# Fitting an antibody to the ADF-H domain of yeast twinfilin-1

This site posed a mixed chemical problem: its strands and loops set hydrophobic side chains, which favor burial, among glutamines and acidic residues, which need polar partners once water is displaced. The target was an ADF-H domain of twinfilin-1, an actin-binding protein from Saccharomyces cerevisiae, and the binder was an antibody Fv.

Target sequence: PLSLTFRVNSEKPINEILDSEGKNLIIFQIDPSNETIQIVQSDTCPSVDELYIDLPGPSYTIFRQGDSSFFIYSCPSGSKVKDRMIYASNKNGFINYLKNDQKIAFSKVVEIGDFVELDKSLLMATNK

Starting design: VH: QVQLQESGPGLVKPSETLSLTCTVSGFSVTFFYWHWVRQAPGKGLEWLGVISGSESTKYNTPFTSRLTISVDTSKNQFSLKLSSVTAADTAVYYCARLTMRAFDHWGQGTLVTVSS VL: EIVLTQSPDFQSVTPKEKVTITCRASQSVKKLLHWYQQKPDQSPKLLIKHASTLQSGIPSRFSGSGSGTDFTLTINSLEAEDAATYYCQQTHSLPLTFGQGTKLEIK

Computed backbone of the complex, before any changes:
């Protein structure tokens, strides 16, 4: 079901970025002024130990390592209440869009504050 | 695609305030951490400070008394003010974006000369 | 403050030869060490991040290695357009710091 309030703004389908360009990391942010979710970074990251992402506000991230695919919702401690609410309310809709429209399913959905917490979260949830 | 453009006066008199603006296009200035870096003629790169879209700042120690970095979300810009300048502040000033702990985008740089 | 010391300061090299530039940190920066290329009158350009990850669009003749305190940038077959100044940079700790630079010229 399409519960996503915001349109995803991407020149290429997200699965093509992941499949054909050799990228295993995509960072998304919501642009509330245009009511869109947009790619702000795509990259190659060899392991979770090298996920050095510091952002001043919330984000969604796709990260693949081996056979595992992760959806990471990051909500840094300094995030504004309005931003936290926008990201929390759109998270499940975006995951459903990725699954149904882009054929991208996730082994785990991870919620963290800052990305420095990520190794512990992945270890607690699943093996890397 | 992210683009960064520095602007401001190229000549500043000693003891006055150097003021520069970086205009960000492609994304909202609130999405990332934004930095100022400078390079004196013939010299290396020197980090000045950082601001986030939430207006949190950190400055390199020699500049804490003279440097102010600010953000204007309505214009999608961030700015640098450096007070009480001397000839030692003559440099090319760059704005830059940090992602994945590296500077992946830089402005073209603008030379500011401090001279009488 | 973490001091980054590059070696050599300057190197004149013949095309197609291998070039090695080193960067030594005064304390561990783990893998948070990056390499930039800067040509005259241009902004720095990120070549390699996290010690060894080659940026998209950067030729494969560039490679990086190291962890902790000792890092190396290698150009395996130098091209004329590689004449530039190269900087290492750490983002492990504030203040962010750069090496003093290594200037490569073509013989």
């Amino acid at each position: 079901p399409l519960s996503l309030t915001f349109r995803v703004n991407s020149e290429k389908p997200i699965n093509e970025i992941l499949d054909s360009e050799g990228k295993n990391l995509i960072i998304f942010q919501i642009d509330p002024s245009n009511e869109t979710i947009q790619i702000v970074q795509s990259d190659t990251c060899p392991s979770v130990d090298e996920l050095y992402i510091d952002l001043p506000g919330p984000s969604y991230t796709i990260f693949r390592q081996g056979d595992s695919s992760f959806f990471i919702y990051s909500c840094p401690s300094g995030s504004k209440v309005k931003d936290r609410m926008i990201y929390a309310s759109n998270k499940n809709g975006f995951i459903n869009y990725l699954k149904n429209d882009q054929k991208i399913a996730f082994s785990k959905v991870v919620e963290i504050g800052d990305f420095v917490e990520l190794d512990k979260s992945l270890l607690m949830a699943t093996n890397k | 695609q992210v683009q960064l453009q520095e602007s401001g006066p190229g000549l500043v008199k000693p003891s006055e305030t150097l003021s520069l603006t970086c205009t960000v296009s492609g994304f909202s200035v609130t999405f990332f951490y934004w930095h100022w870096v400078r390079q004196a003629p013939g010299k290396g790169l020197e980090w000045l400070g950082v601001i986030s879209g939430s207006e949190s700042t950190k400055y390199n120690t020699p500049f804490t008394s003279r440097l102010t970095i600010s953000v204007d979300t309505s214009k999608n810009q961030f700015s640098l003010k450096l007070s009480s300048v001397t000839a030692a502040d003559t440099a090319v000033y760059y704005c830059a974006r940090l992602t994945m702990r590296a500077f992946d985008h830089w402005g073209q740089g603008t030379l500011v000369t401090v001279s009488s | 403050e973490i001091v980054l010391t590059q070696s050599p300061d300057f190197q004149s090299v013949t095309p197609k030869e291998k070039v090695t530039i080193t960067c030594r940190a005064s304390q561990s920066v783990k893998k948070l060490l990056h390499w930039y290329q800067q040509k005259p009158d241009q902004s720095p350009k990120l070549l390699i991040k996290h010690a060894s990850t080659l940026q998209s669009g950067i030729p494969s003749r560039f490679s990086g290695s190291g962890s902790g305190t000792d890092f190396t940038l290698t150009i395996n077959s130098l091209e004329a357009e590689d004449a530039a100044t190269y900087y290492c940079q750490q983002t492990h700790s504030l203040p962010l710091t750069f090496g003093q630079g290594t200037k490569l010229e073509i013989k």

All structures and binding outcomes described here came from computation rather than experiment. Numbering is sequential along each chain, not by an antibody scheme. Binder residues are marked VH or VL, and all others belong to the target. Each variant was built on, and compared with, the current lead, initially the starting design.

## 1. Leucine in place of VH Phe32

In CDR-H1, VH Phe32 rested against the target's Val40 and Leu55. Leucine in its place was predicted to be harmless but no better, and was not kept.

The leucine only grazed those residues, along with Gln29 and Pro56. Contacts gained elsewhere, including a hydrogen bond from VH Tyr33 to Asp54, may have offset the looser fit.

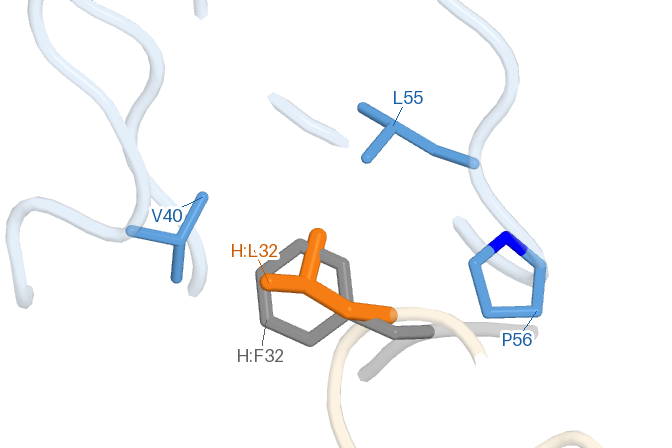
Leucine (orange) in place of VH Phe32 (gray), with target Val40, Leu55 and Pro56 in blue. The close-ups each come from a single predicted structure, whose polar contacts are dashed; the text counts only contacts that most of the models share.

## 2. Tryptophan in place of VH Phe31

The neighboring VH Phe31 lay across Gln29, Asp31 and Val40 of the target. With tryptophan there, the variant was predicted to bind more tightly and became the current lead.

The indole kept those contacts and added Gln38, which VH Phe27 gave up. The larger ring probably covered this partly polar strand surface more fully, although packing also shifted around VH Met100 and VL His50.

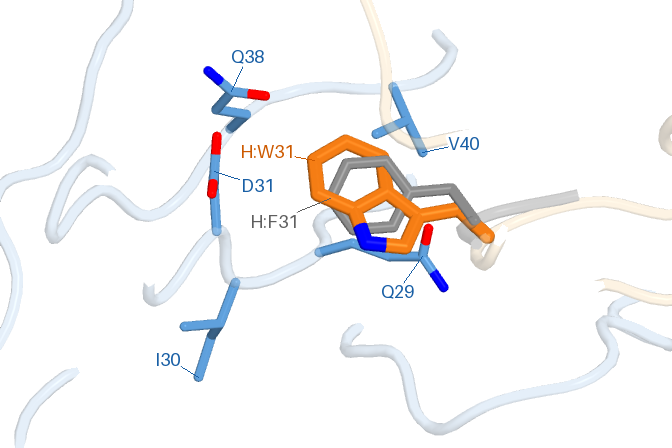
Tryptophan in place of VH Phe31, with target Gln29, Ile30, Asp31, Gln38 and Val40.

## 3. Methionine in place of VL His50

VL His50, in CDR-L2, touched Glu50 and Tyr52. Methionine left predicted binding about the same, so histidine stayed.

The new side chain met the same partners, suggesting that a flexible chain could fill this space about as well as a ring.

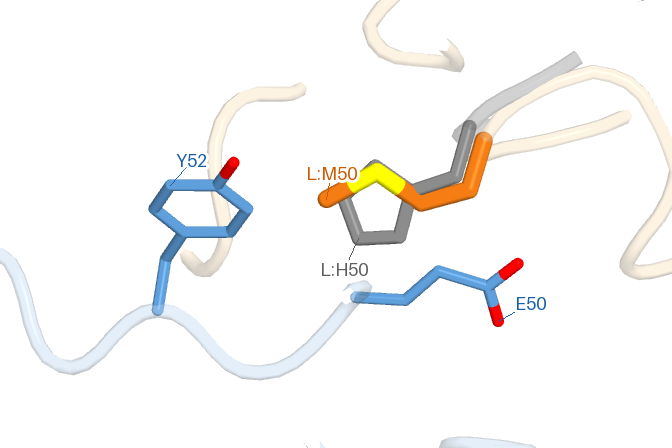
Methionine in place of VL His50, with target Glu50 and Tyr52.

## 4. Leucine in place of VL Lys49

The framework residue VL Lys49 formed a salt bridge with Asp43. The leucine variant was predicted to bind far more weakly and was set aside.

Leucine scarcely reached Asp43 and had no charge to offer it. The likely cost was a carboxylate left at the interface without its positive partner.

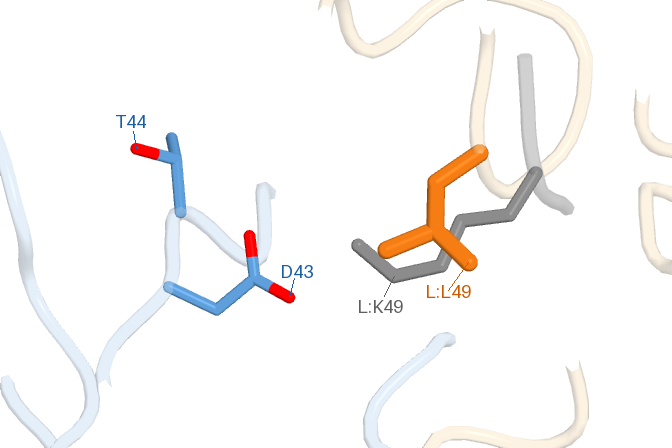
Leucine in place of VL Lys49, with target Asp43 and Thr44.

## 5. Lysine in place of VH Ser56

VH Ser56, in CDR-H2, had no lasting contact with the target. Lysine was predicted to be harmless, and the current lead stood.

The lysine found no stable partner either. Elsewhere, VL Lys30 gained a salt bridge to Glu117 and VH Arg101 a hydrogen bond to the Val116 backbone, without evident benefit.

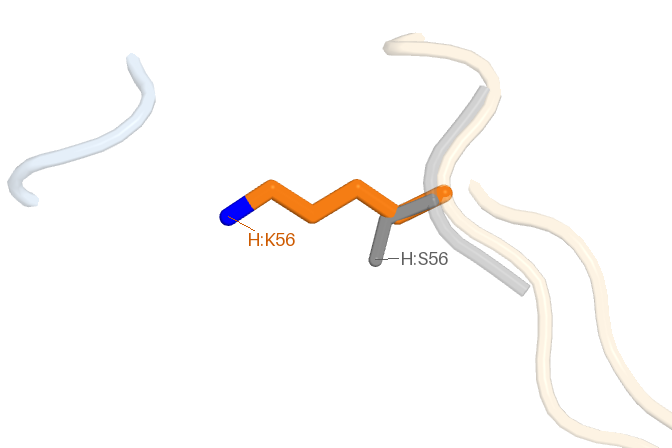
Lysine in place of VH Ser56, with no target residue near enough to draw.

## 6. Valine in place of VH Ser52

Also in CDR-H2, VH Ser52 sat against Pro56. The mutation to valine was predicted to be harmful, and serine was retained.

Valine still touched Pro56, and VH Tyr33 even gained contacts with Phe115 and the Asp54 backbone. The contacts did not explain the setback, though a branched, nonpolar side chain may have fitted this spot poorly.

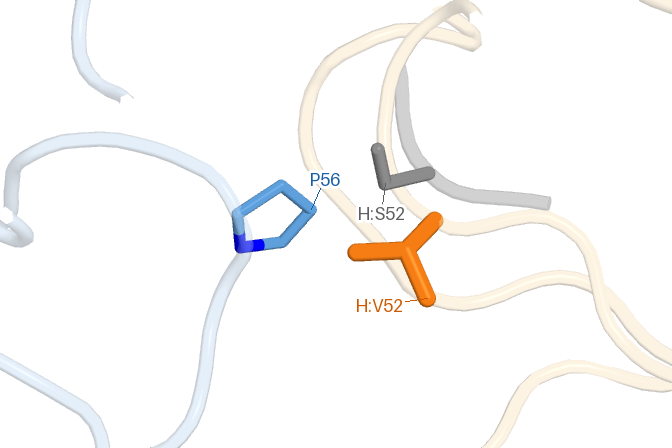
Valine in place of VH Ser52, with target Pro56.

## 7. Leucine in place of VH Thr99

In CDR-H3, VH Thr99 made a hydrogen bond to Gln41. The leucine variant was predicted to bind about as well as the current lead and was not carried forward.

Leucine leaned against Gln41 instead, apparently trading a hydrogen bond for packing of similar worth.

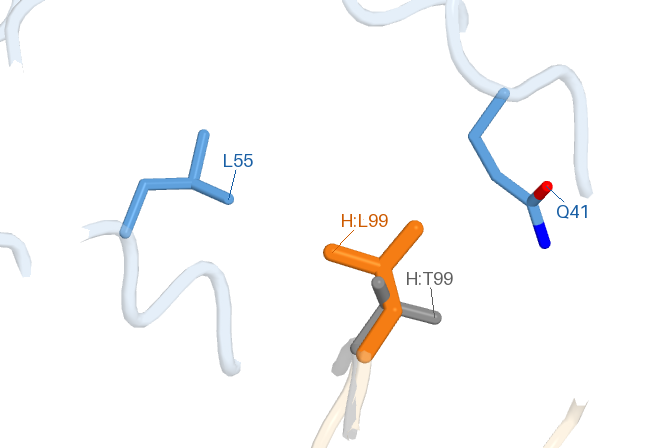
Leucine in place of VH Thr99, with target Gln41 and Leu55.

## 8. Asparagine in place of VH Trp31

VH Trp31 covered Gln29, Asp31, Gln38 and Val40. With asparagine, the design was predicted to bind more weakly, so tryptophan remained.

Asparagine touched only Gln29, to which it made a hydrogen bond. Together with the phenylalanine comparison, this suggested that broad coverage mattered more here than a local polar match.

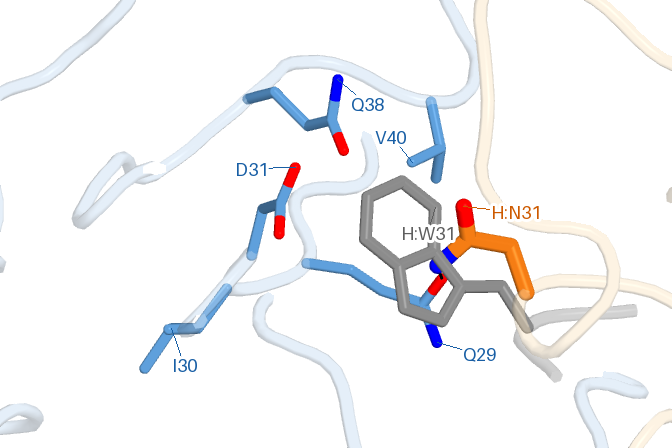
Asparagine in place of VH Trp31, with target Gln29, Ile30, Asp31, Gln38 and Val40.

## 9. Threonine in place of VH Gly26

VH Gly26, in CDR-H1, just brushed Gln38. Threonine made no appreciable difference to predicted binding and was not adopted.

Its contact with Gln38 was equally faint, so the position probably lay too far out for a small side chain to matter.

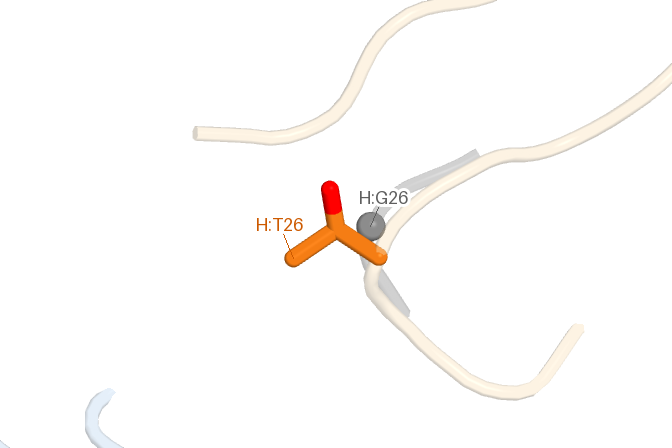
Threonine in place of VH Gly26, with no target residue close enough to show.

## 10. Arginine in place of VH Met100

From CDR-H3, VH Met100 nestled among Leu25, Cys45, Leu51 and Tyr52. Arginine was predicted to be helpful, and this variant, still carrying VH Trp31, became the current lead.

The arginine lay against Leu25, Ile27, Gln41, Cys45 and Tyr52, formed a salt bridge with Asp43, and made hydrogen bonds to the backbone of Glu50 and Leu51. Its aliphatic stem probably did much of methionine's work, while its guanidinium group satisfied oxygens that methionine could not.

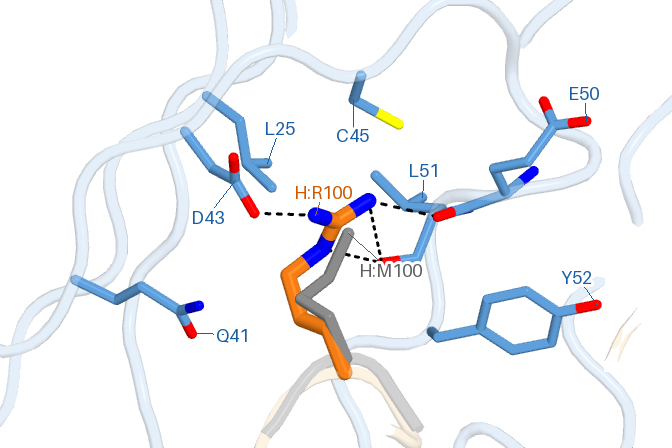
Arginine in place of VH Met100, with target Leu25, Gln41, Asp43, Cys45, Glu50, Leu51 and Tyr52.

## 11. Phenylalanine in place of VH Tyr33

VH Tyr33, in CDR-H1, rested on Leu55 and Pro56. Removing its hydroxyl was predicted to be harmless, but brought no gain, and tyrosine stayed.

Phenylalanine kept the same contacts, although VH Ser52 lost touch with Pro56. The ring seemed to be the useful part of this residue.

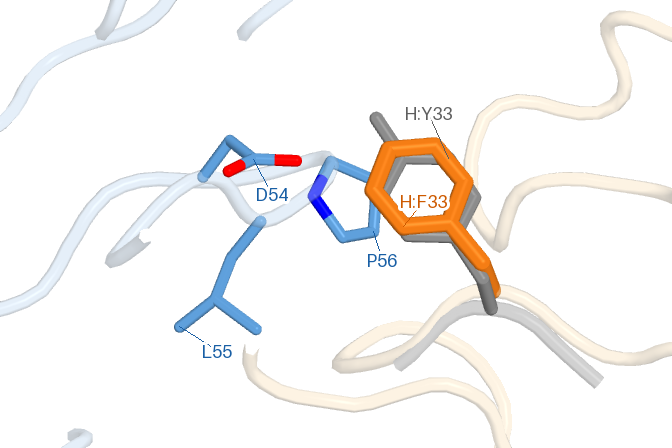
Phenylalanine in place of VH Tyr33, with target Asp54, Leu55 and Pro56.

## 12. Aspartate in place of VL Ser56

VL Ser56, in CDR-L2, made glancing contact with Lys23. Predicted binding was essentially unchanged with aspartate, and the mutation was dropped.

The aspartate formed a salt bridge with Lys23 but also approached the negatively charged Glu21. Attraction and repulsion may have cancelled.

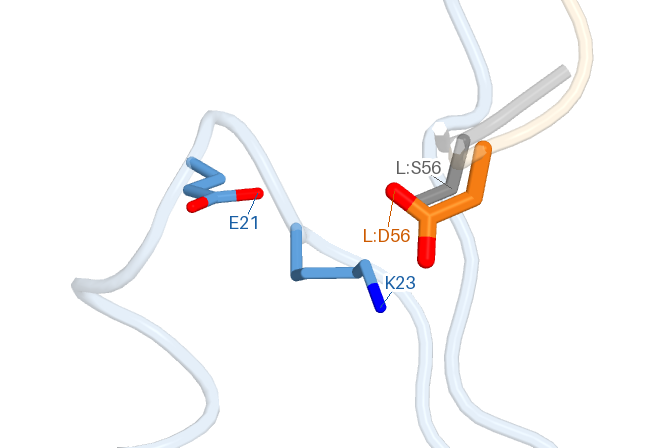
Aspartate in place of VL Ser56, with target Glu21 and Lys23.

## 13. Isoleucine in place of VH Thr99

VH Thr99 still held its hydrogen bond to Gln41. The isoleucine variant was predicted to bind slightly more tightly and became the current lead.

Isoleucine gave up that bond and packed against both Gln41 and Leu55. Branched at the beta carbon like threonine, it may have reached Leu55 more readily than leucine had. However, leucine was tried before VH Arg100 was present, so shape was not the only difference.

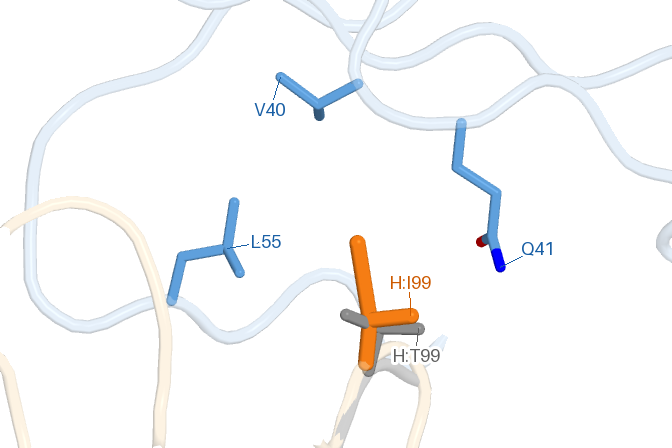
Isoleucine in place of VH Thr99, with target Val40, Gln41 and Leu55.

## 14. Threonine in place of VH Asp104

Near the end of CDR-H3, VH Asp104 lightly touched Gln41. Threonine was predicted to be neither helpful nor harmful, and aspartate was kept.

Threonine made no persistent target contact, while VH Arg101 gained packing against Asp54. The position appeared to contribute little directly.

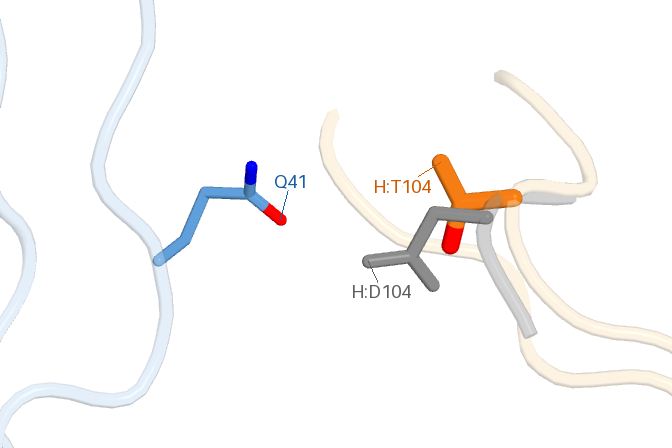
Threonine in place of VH Asp104, with target Gln41.

## The final design and what this target wants

The best design carried tryptophan in place of VH Phe31, isoleucine in place of VH Thr99 and arginine in place of VH Met100. It was predicted to bind far more tightly than the start, and its interface was modelled with confidence.

Final design: VH: QVQLQESGPGLVKPSETLSLTCTVSGFSVTWFYWHWVRQAPGKGLEWLGVISGSESTKYNTPFTSRLTISVDTSKNQFSLKLSSVTAADTAVYYCARLIRRAFDHWGQGTLVTVSS VL: EIVLTQSPDFQSVTPKEKVTITCRASQSVKKLLHWYQQKPDQSPKLLIKHASTLQSGIPSRFSGSGSGTDFTLTINSLEAEDAATYYCQQTHSLPLTFGQGTKLEIK

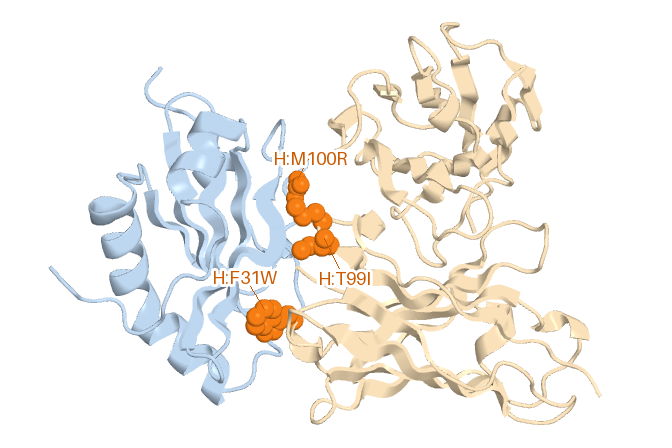
The final complex, with the target in pale blue, the binder in pale orange and the side chains that differ from the start as orange spheres.

The predictions favored positive charge around Asp43: lysine at VL 49, and arginine at VH 100, where a long side chain could combine hydrophobic packing with hydrogen bonds to the target backbone. They also favored a broad aromatic at VH 31, over Gln29 and Val40, and more modestly isoleucine at VH 99, beside Gln41 and Leu55. Either tyrosine or phenylalanine served at VH 33. VH Arg101, paired with Asp54, and VL Leu32, against Tyr52, also lined the modelled interface but were never varied.

Mutations at the rim earned nothing, even with an added salt bridge. The predictions argued against a small polar residue at VH 31, against valine for the serine at VH 52, and most strongly against giving up the lysine at VL 49 that paired with Asp43.